The target was the head-to-tail connector protein from Weiservirinae: MTPTVGRVVHYRRPGRPDAPPQAAIITDVGPDTEDGSMPAVALAVLDSANACVRFLSDVPFTYVPTPGHWSWPPRV

The starting binder was a 120-residue nanobody (VHH): ELQLVESGGGLVQAGGSLTVSCAASGDTSNIDAMGWSRQAPGKERELVAEITKRGARHYADTVKGRFTISRDNAKNTLYLQMNSLKPEDTAMYYCAAYEVGDGSYNTLHWGQGTQVTVSG

Predicted structure:
């Protein structure tokens, strides 16, 4: 799976251990990796609690949703 | 159906080492990555380590340099080698498998956990 600009993903906010993931849109994709790991991305994170969009850069990936990281949304 | 069974937990002295294992059974053809998470009493489950099918590894900052994740694809078994153990590593350790279909979605599968207790 390769991330692309415009894809909706999940982001977990640092310091909010009980908060659900936030919806975010990939705004830029970092360089390809040689080891097959997911690239870091830039995000537009939809922060409904504060009625704003937060723009983050260089956000790393984890498969298990983790604070400070982006992850794929779960299949429902 | 994919099932994950952890083993190898136990009591170990601080500074000691322990290896936990996770056997995956059932339909494993779509597993893209596996990992370990842990949950101490009264705390949220936290990521410890992940490894992809191609061998890329990610570690939580709290375990970098002490823990090593590895995977035997032929046996569908995930390992976590834990060295220089500290009492704060005491937790239930859960195996996870990331199953990917088409597209950008995933299903996380969890095992039942194995207890690791580090006495100081």
């Amino acid at each position: 799976m390769t991330p692309t600009v415009g894809r909706v993903v999940h982001y977990r906010r640092p310091g909010r251990p009980d908060a659900p993931p936030q919806a975010a849109i990939i705004t830029d994709v970092g360089p390809d990796t040689e080891d097959g790991s997911m690239p870091a991305v830039a995000l537009a994170v939809l922060d409904s609690a504060n009625a704003c969009v937060r723009f983050l850069s260089d956000v790393p990936f984890t498969y298990v949703p983790t604070p400070g990281h982006w992850s794929w949304p779960p299949r429902v | 159906e994919l099932q994950l069974v952890e083993s190898g937990g136990g009591l170990v002295q601080a500074g000691g080492s322990l290896t936990v294992s996770c056997a995956a059974s059932g339909d494993t053809s779509n597993i893209d990555a596996m990992g370990w998470s842990r949950q101490a009493p009264g705390k949220e489950r936290e990521l410890v380590a992940e490894i992809t099918k191609r061998g890329a590894r990610h570690y939580a900052d709290t375990v970098k340099g002490r823990f090593t994740i590895s995977r035997d694809n032929a046996k569908n078994t995930l390992y976590l080698q834990m060295n220089s153990l500290k009492p704060e590593d005491t937790a239930m350790y859960y195996c996870a498998a990331y199953e990917v279909g088409d597209g950008s979605y995933n299903t996380l599968h969890w095992g039942q956990g194995t207890q690791v207790t580090v006495s100081g």

Every structure and binding outcome here was computed, not measured. Numbering runs sequentially along each chain, without an antibody scheme.

The site centred on the target's T62–Y63–V64 loop and its C-terminal P73–R75 stretch. In the starting model, binder residues D32, A33, E50, T52 and Y98 surrounded target Y63, while binder L47, H58 and W110 covered its neighbours. The binder's CDR3 paired backbones with the C-terminal stretch and reached target M1 and R7. Each candidate was built on and compared with the working design, the best sequence up to that point.

## Candidate 1: G103D

G103D, in CDR3, greatly improved predicted affinity for the target. The glycine had only grazed target M1 and R7, whereas the aspartate formed a salt bridge with target R75. Binder V100 also settled against target Y63 and W72. These gains apparently outweighed several losses, including binder D32's hydrogen bond to target Y63. This became the working design.

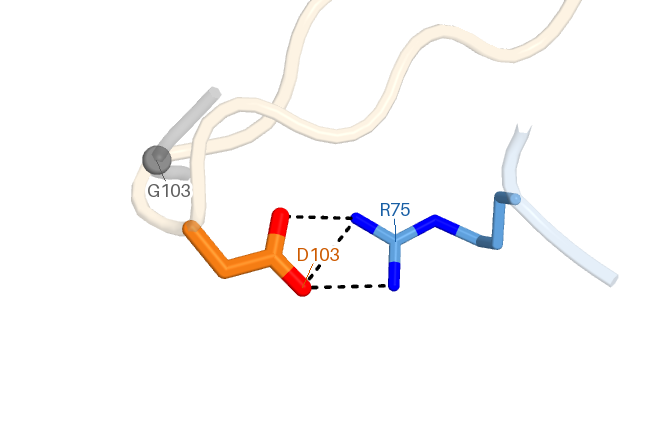
G103D beside target R75, with the old residue in gray, the new one in orange and the target in blue. Here and below, any dashes link polar atoms that lie close in one sampled model; the text follows the consensus of the predictions, so the two can differ.

## Candidate 2: N106F

N106F, in CDR3, seemed to hurt modelled binding badly. The asparagine had hydrogen-bonded to the backbone of target Y63 while its own backbone paired with target P73 and R75. Phenylalanine lay against target M1 and W72 but kept only the R75 bond, suggesting that nonpolar contact could not replace the polar links. It was set aside.

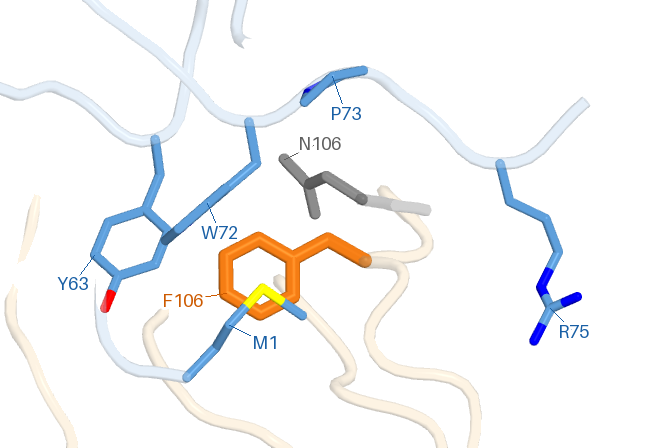
N106F among target M1, Y63, W72, P73 and R75.

## Candidate 3: E50R

Here E50R, in CDR2, was examined, and predicted binding was sharply diminished. The glutamate had rested on target T62 and Y63 and hydrogen-bonded to the backbone of Y63 and V64. The candidate could not be placed reliably and was dropped. Arginine is longer and cannot accept bonds from backbone NH groups as a carboxylate does, which may be why.

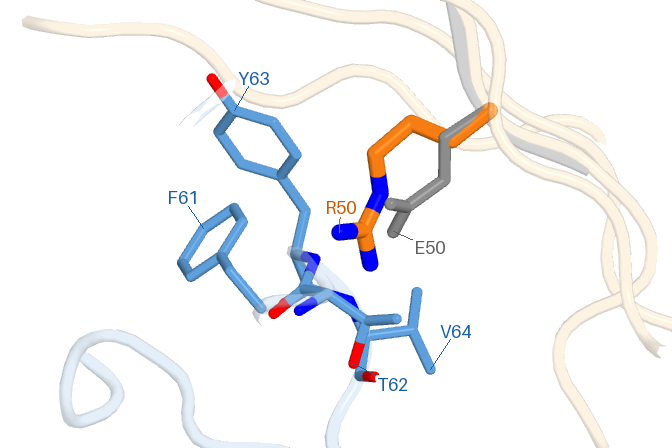
E50R laid onto the earlier pose, with target F61, T62, Y63 and V64.

## Candidate 4: E50S and S104G

Computed affinity after E50S and S104G stood far below that of the working design. Serine 50 made no lasting contact, and binder L47 and H58 came away from target T62. In CDR3, glycine 104 gave up a hydrogen bond to target R7 and close packing with R7 and W72. Either change could have contributed, and the pair was not kept.

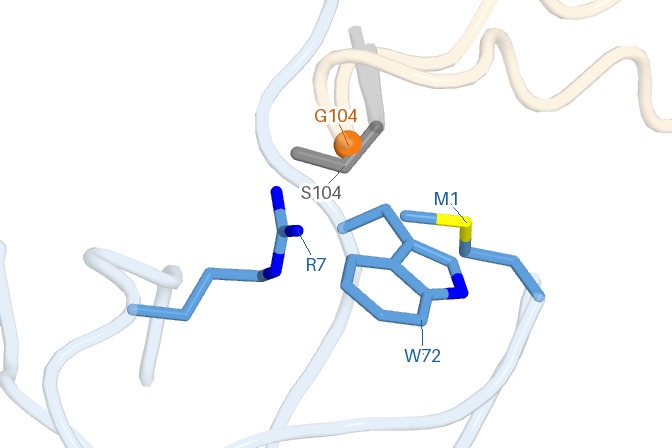
S104G near target M1, R7 and W72.

## Candidate 5: E50W and A56R

The CDR2 pair E50W and A56R greatly weakened predicted affinity and was discarded. No dependable binding geometry emerged. Tryptophan removed the carboxylate that had held the target backbone, and arginine replaced an alanine nestled against target D35 and S37. Crowding was plausible at either position.

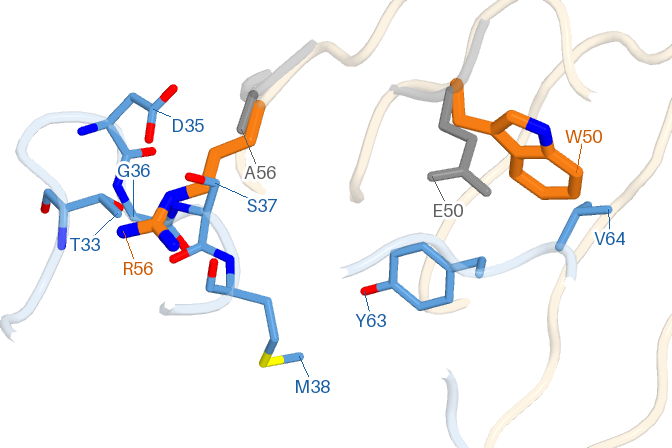
E50W and A56R laid onto the earlier pose, near target D35, S37, Y63 and V64.

## Candidate 6: D32M and Y105H

D32M in CDR1 with Y105H in CDR3 appeared to do serious harm to modelled binding. The aspartate had been only marginally in contact with target Y63, while the tyrosine had lain against target P73 and R75. The new complex was too uncertain to show which change mattered, and neither was retained.

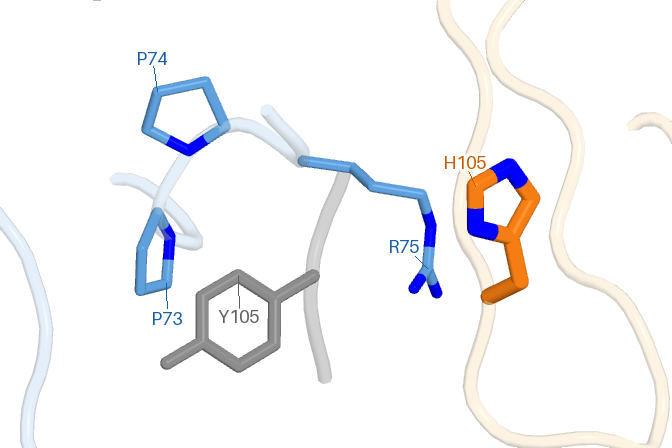
Y105H laid onto the earlier pose, with target P73, P74 and R75.

## Candidate 7: E50D

When E50D was examined, expected binding was diminished. Aspartate preserved the charge but merely brushed target Y63, losing the glutamate's packing and its bonds to the Y63 and V64 backbone. Since aspartate is one methylene shorter, the position probably depended on reach as well as charge. E50 stayed.

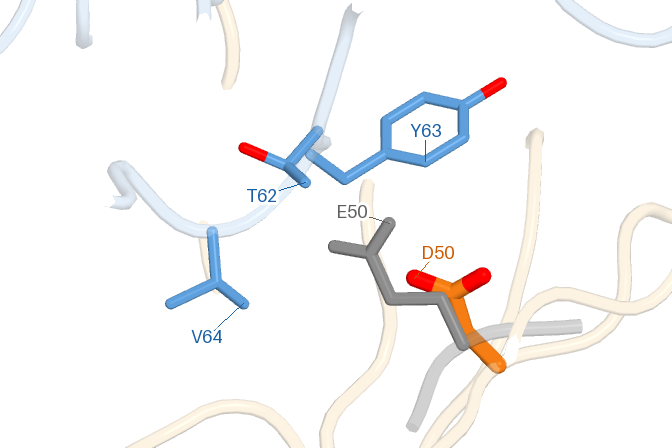
E50D beside target T62, Y63 and V64.

## Candidate 8: D102Y and D103E

After D102Y and D103E in CDR3, predicted affinity fell far below the working design's. Binder D102 had scarcely met target M1, but D103 had supplied the salt bridge to target R75. Neither replacement held a stable contact, and binder V100 left target Y63 and W72. An acid at 103 was thus not enough in this pairing, which was rejected.

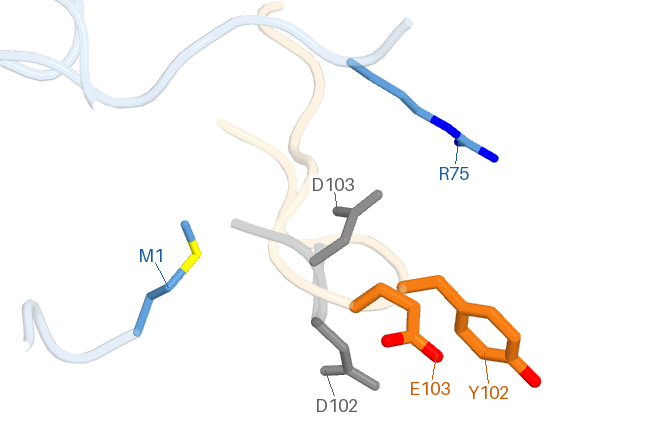
D102Y and D103E with target M1 and R75.

## Candidate 9: Y105W

Y105W severely weakened computed affinity. Tyrosine had covered target P73 and R75, but tryptophan packed only against R75. Binder Y98 also lost target V64, and binder V100 lost target Y63 and W72. The larger ring may have shifted how CDR3 sat, and tyrosine was retained.

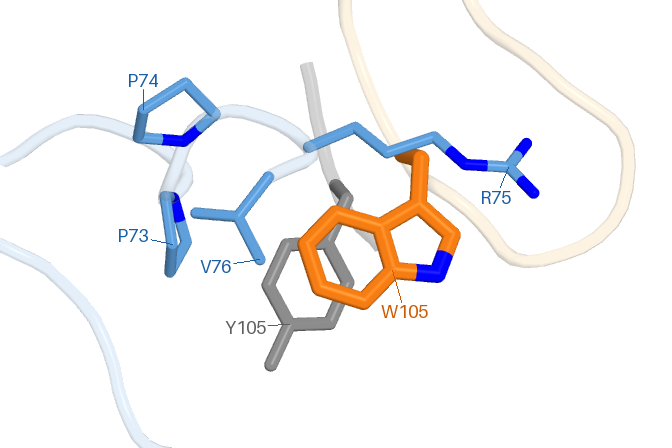
Y105W along target P73, P74, R75 and V76.

## Candidate 10: D32G

D32G seemed very damaging to predicted binding and was not adopted. The binder had no well-defined placement afterwards, which the aspartate's faint contact with target Y63 did not explain. Glycine might have made CDR1 too flexible.

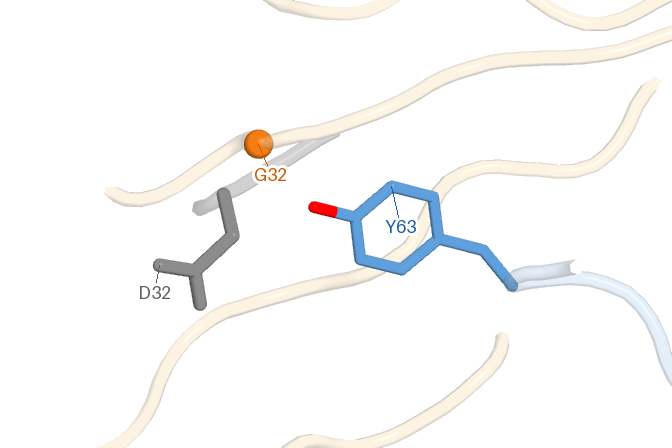
D32G near target Y63.

## Candidate 11: G101E

This candidate carried G101E in CDR3, and modelled binding was reduced by it. Where glycine had skimmed target M1 and R75, glutamate formed a salt bridge with R75. However, binder D103 lost its own bridge to that arginine, and binder V100 lifted off target Y63 and W72. The new charge pair seemingly displaced a better arrangement and was left out.

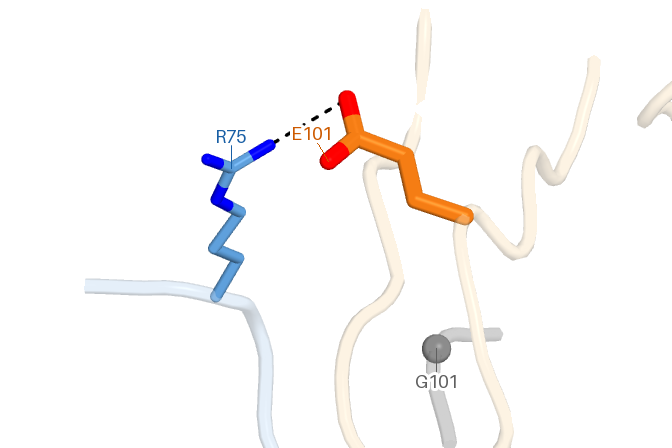
G101E and target R75, with the old binder laid onto the new pose.

## Candidate 12: G101Y and D102G

Expected affinity after G101Y and D102G stood below that of the working design, which remained in place. Both original residues had been at the fringe of the interface. Tyrosine found no consistent partner, and glycine 102 only grazed target M1. The cost may have been indirect, as binder Y98 lost target V64 and binder V100 lost target Y63 and W72.

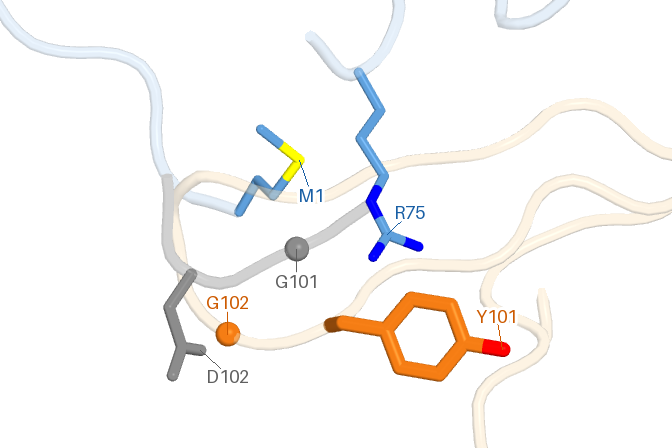
G101Y and D102G near target M1 and R75.

## Candidate 13: Y105F and N106D

Together, Y105F and N106D weakened predicted affinity. The binder adopted a different pose, and these positions left target Y63, P73 and R75. Binder F105 instead lay on target F55, while binder D106 formed a salt bridge with target R54, touched L56 and paired backbones with F55. The shift could not be assigned to either mutation alone, and both were dropped.

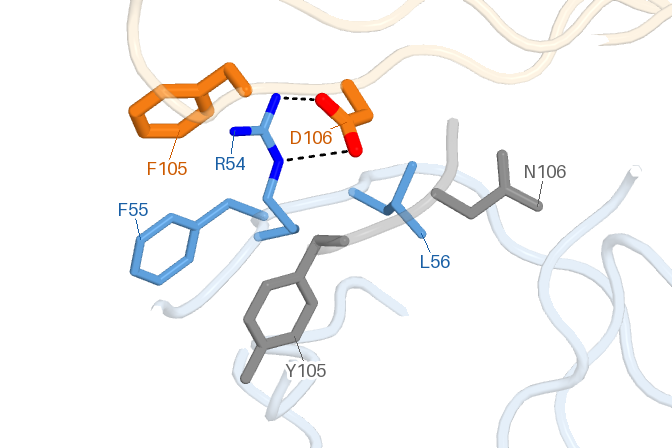
Y105F and N106D with target R54, F55 and L56, the old binder laid onto the new pose.

## Candidate 14: A33W and V100Y

A33W in CDR1 with V100Y in CDR3 appeared to hurt computed binding severely. Both original residues had packed against target Y63, and the valine also against target M1 and W72. No trustworthy pose was found, perhaps because large rings overfilled the space around Y63. The pair was discarded.

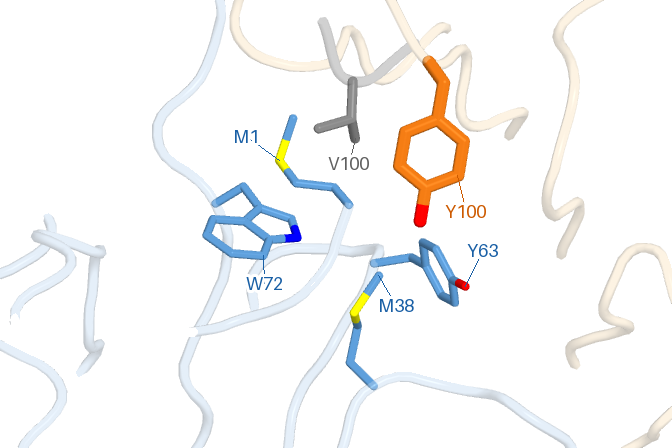
V100Y among target M1, M38, Y63 and W72.

## Candidate 15: Y98F

Here Y98F, in CDR3, was examined, and predicted binding was enhanced. The ring packed against target Y63 and V64 with or without its hydroxyl, and binder T107 gained a hydrogen bond to target R75. Phenylalanine may have been easier to bury against this largely nonpolar patch. It entered the working design.

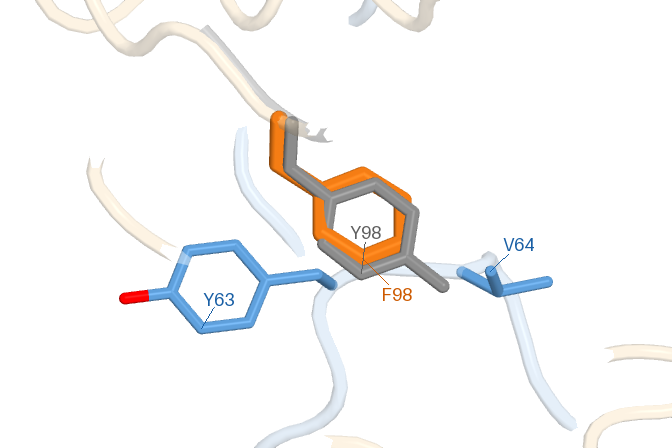
Y98F beside target Y63 and V64.

## Candidate 16: T52N and S104G

Modelled affinity after T52N and S104G rose above the working design's, and both were carried forward. In CDR2, a threonine that hardly reached target Y63 became an asparagine hydrogen-bonded to the backbone of target G36. Glycine again surrendered the serine's hold on target R7 and W72, but the backbone of binder D103 now bonded to R7. S104G was therefore tolerable in this setting, though neither mutation's contribution was isolated.

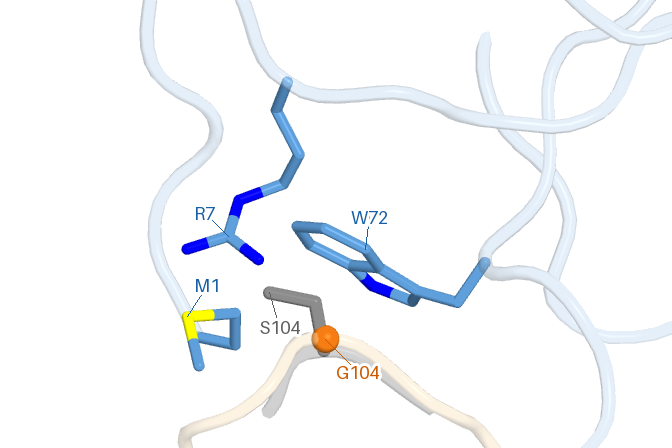
S104G with target M1, R7 and W72.

## Candidate 17: N106Q and L108S

The CDR3 pair N106Q and L108S improved predicted affinity. Glutamine preserved the asparagine's hydrogen bonds to target Y63, P73 and R75 and added packing against Y63. Serine gave up the leucine's glancing contact with target P74, and binder T107 lost its bond to target R75. The longer amide was a plausible but unisolated source of the gain. Both mutations joined the working design.

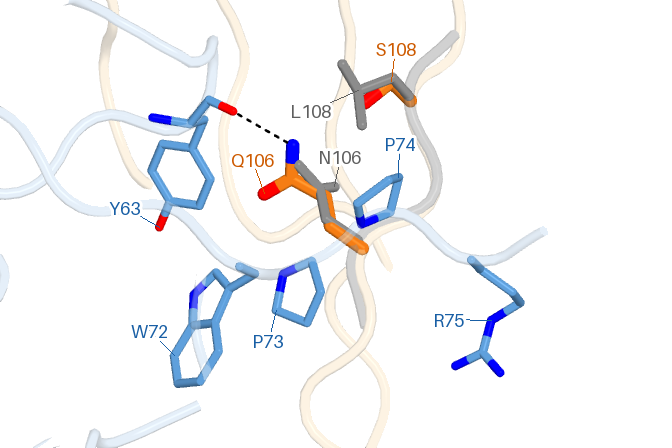
N106Q and L108S with target Y63, W72, P73, P74 and R75.

## Candidate 18: H58Y and G101D

H58Y in CDR2 with G101D in CDR3 seemed to matter little for predicted binding. Tyrosine kept the histidine's contact with target T62 and added target H69, while aspartate turned a faint contact with target R75 into a salt bridge. The contacts did not explain why these additions brought no benefit, and neither mutation was kept.

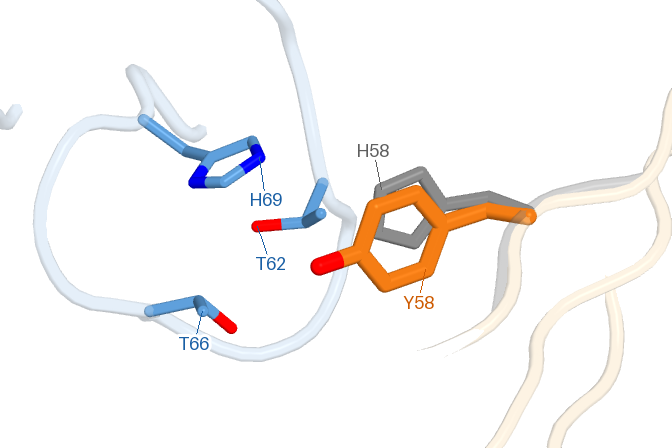
H58Y near target T62, T66 and H69.

## The resulting design and the target's preferences

The best design was candidate 17, which carried T52N, Y98F, G103D, S104G, N106Q and L108S. Its interface was modelled with confidence, and its predicted binding was far better than that of the starting nanobody.

Its sequence was: ELQLVESGGGLVQAGGSLTVSCAASGDTSNIDAMGWSRQAPGKERELVAEINKRGARHYADTVKGRFTISRDNAKNTLYLQMNSLKPEDTAMYYCAAFEVGDDGYQTSHWGQGTQVTVSG

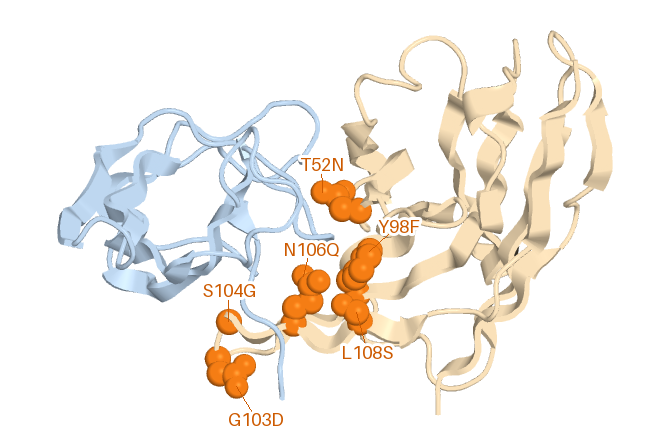
The whole final complex, with the target in pale blue, the binder in pale orange and side chains that differ from the start as orange spheres.

The predictions favored a binder that enclosed the target's T62–V64 loop while holding its C-terminal stretch. At the loop, binder position 50 called for glutamate, whose carboxylate reached the target backbone; every candidate that replaced it fared worse. Position 106 suited an amide able to bond to the same backbone, with glutamine in the best design. Around target Y63, the preferred set was phenylalanine at binder position 98 with compact A33 and V100, flanked by binder L47, H58 and W110 on the neighbouring residues. Binder N52 extended the interface to target G36.

At the C-terminal stretch, the predictions favored aspartate at binder position 103 opposite target R75, and tyrosine at 105 across target P73 and R75. Candidates with another acid at 101 gained nothing overall.

The models argued against larger rings at binder positions 105 and 106, against enlarging 33 and 100 together, and against glycine at 32. The most frequent warning sign in a modelled pose was a change around target Y63: whenever binder V100 lost its packing on target Y63 and W72, predicted binding fell, whatever contacts appeared elsewhere.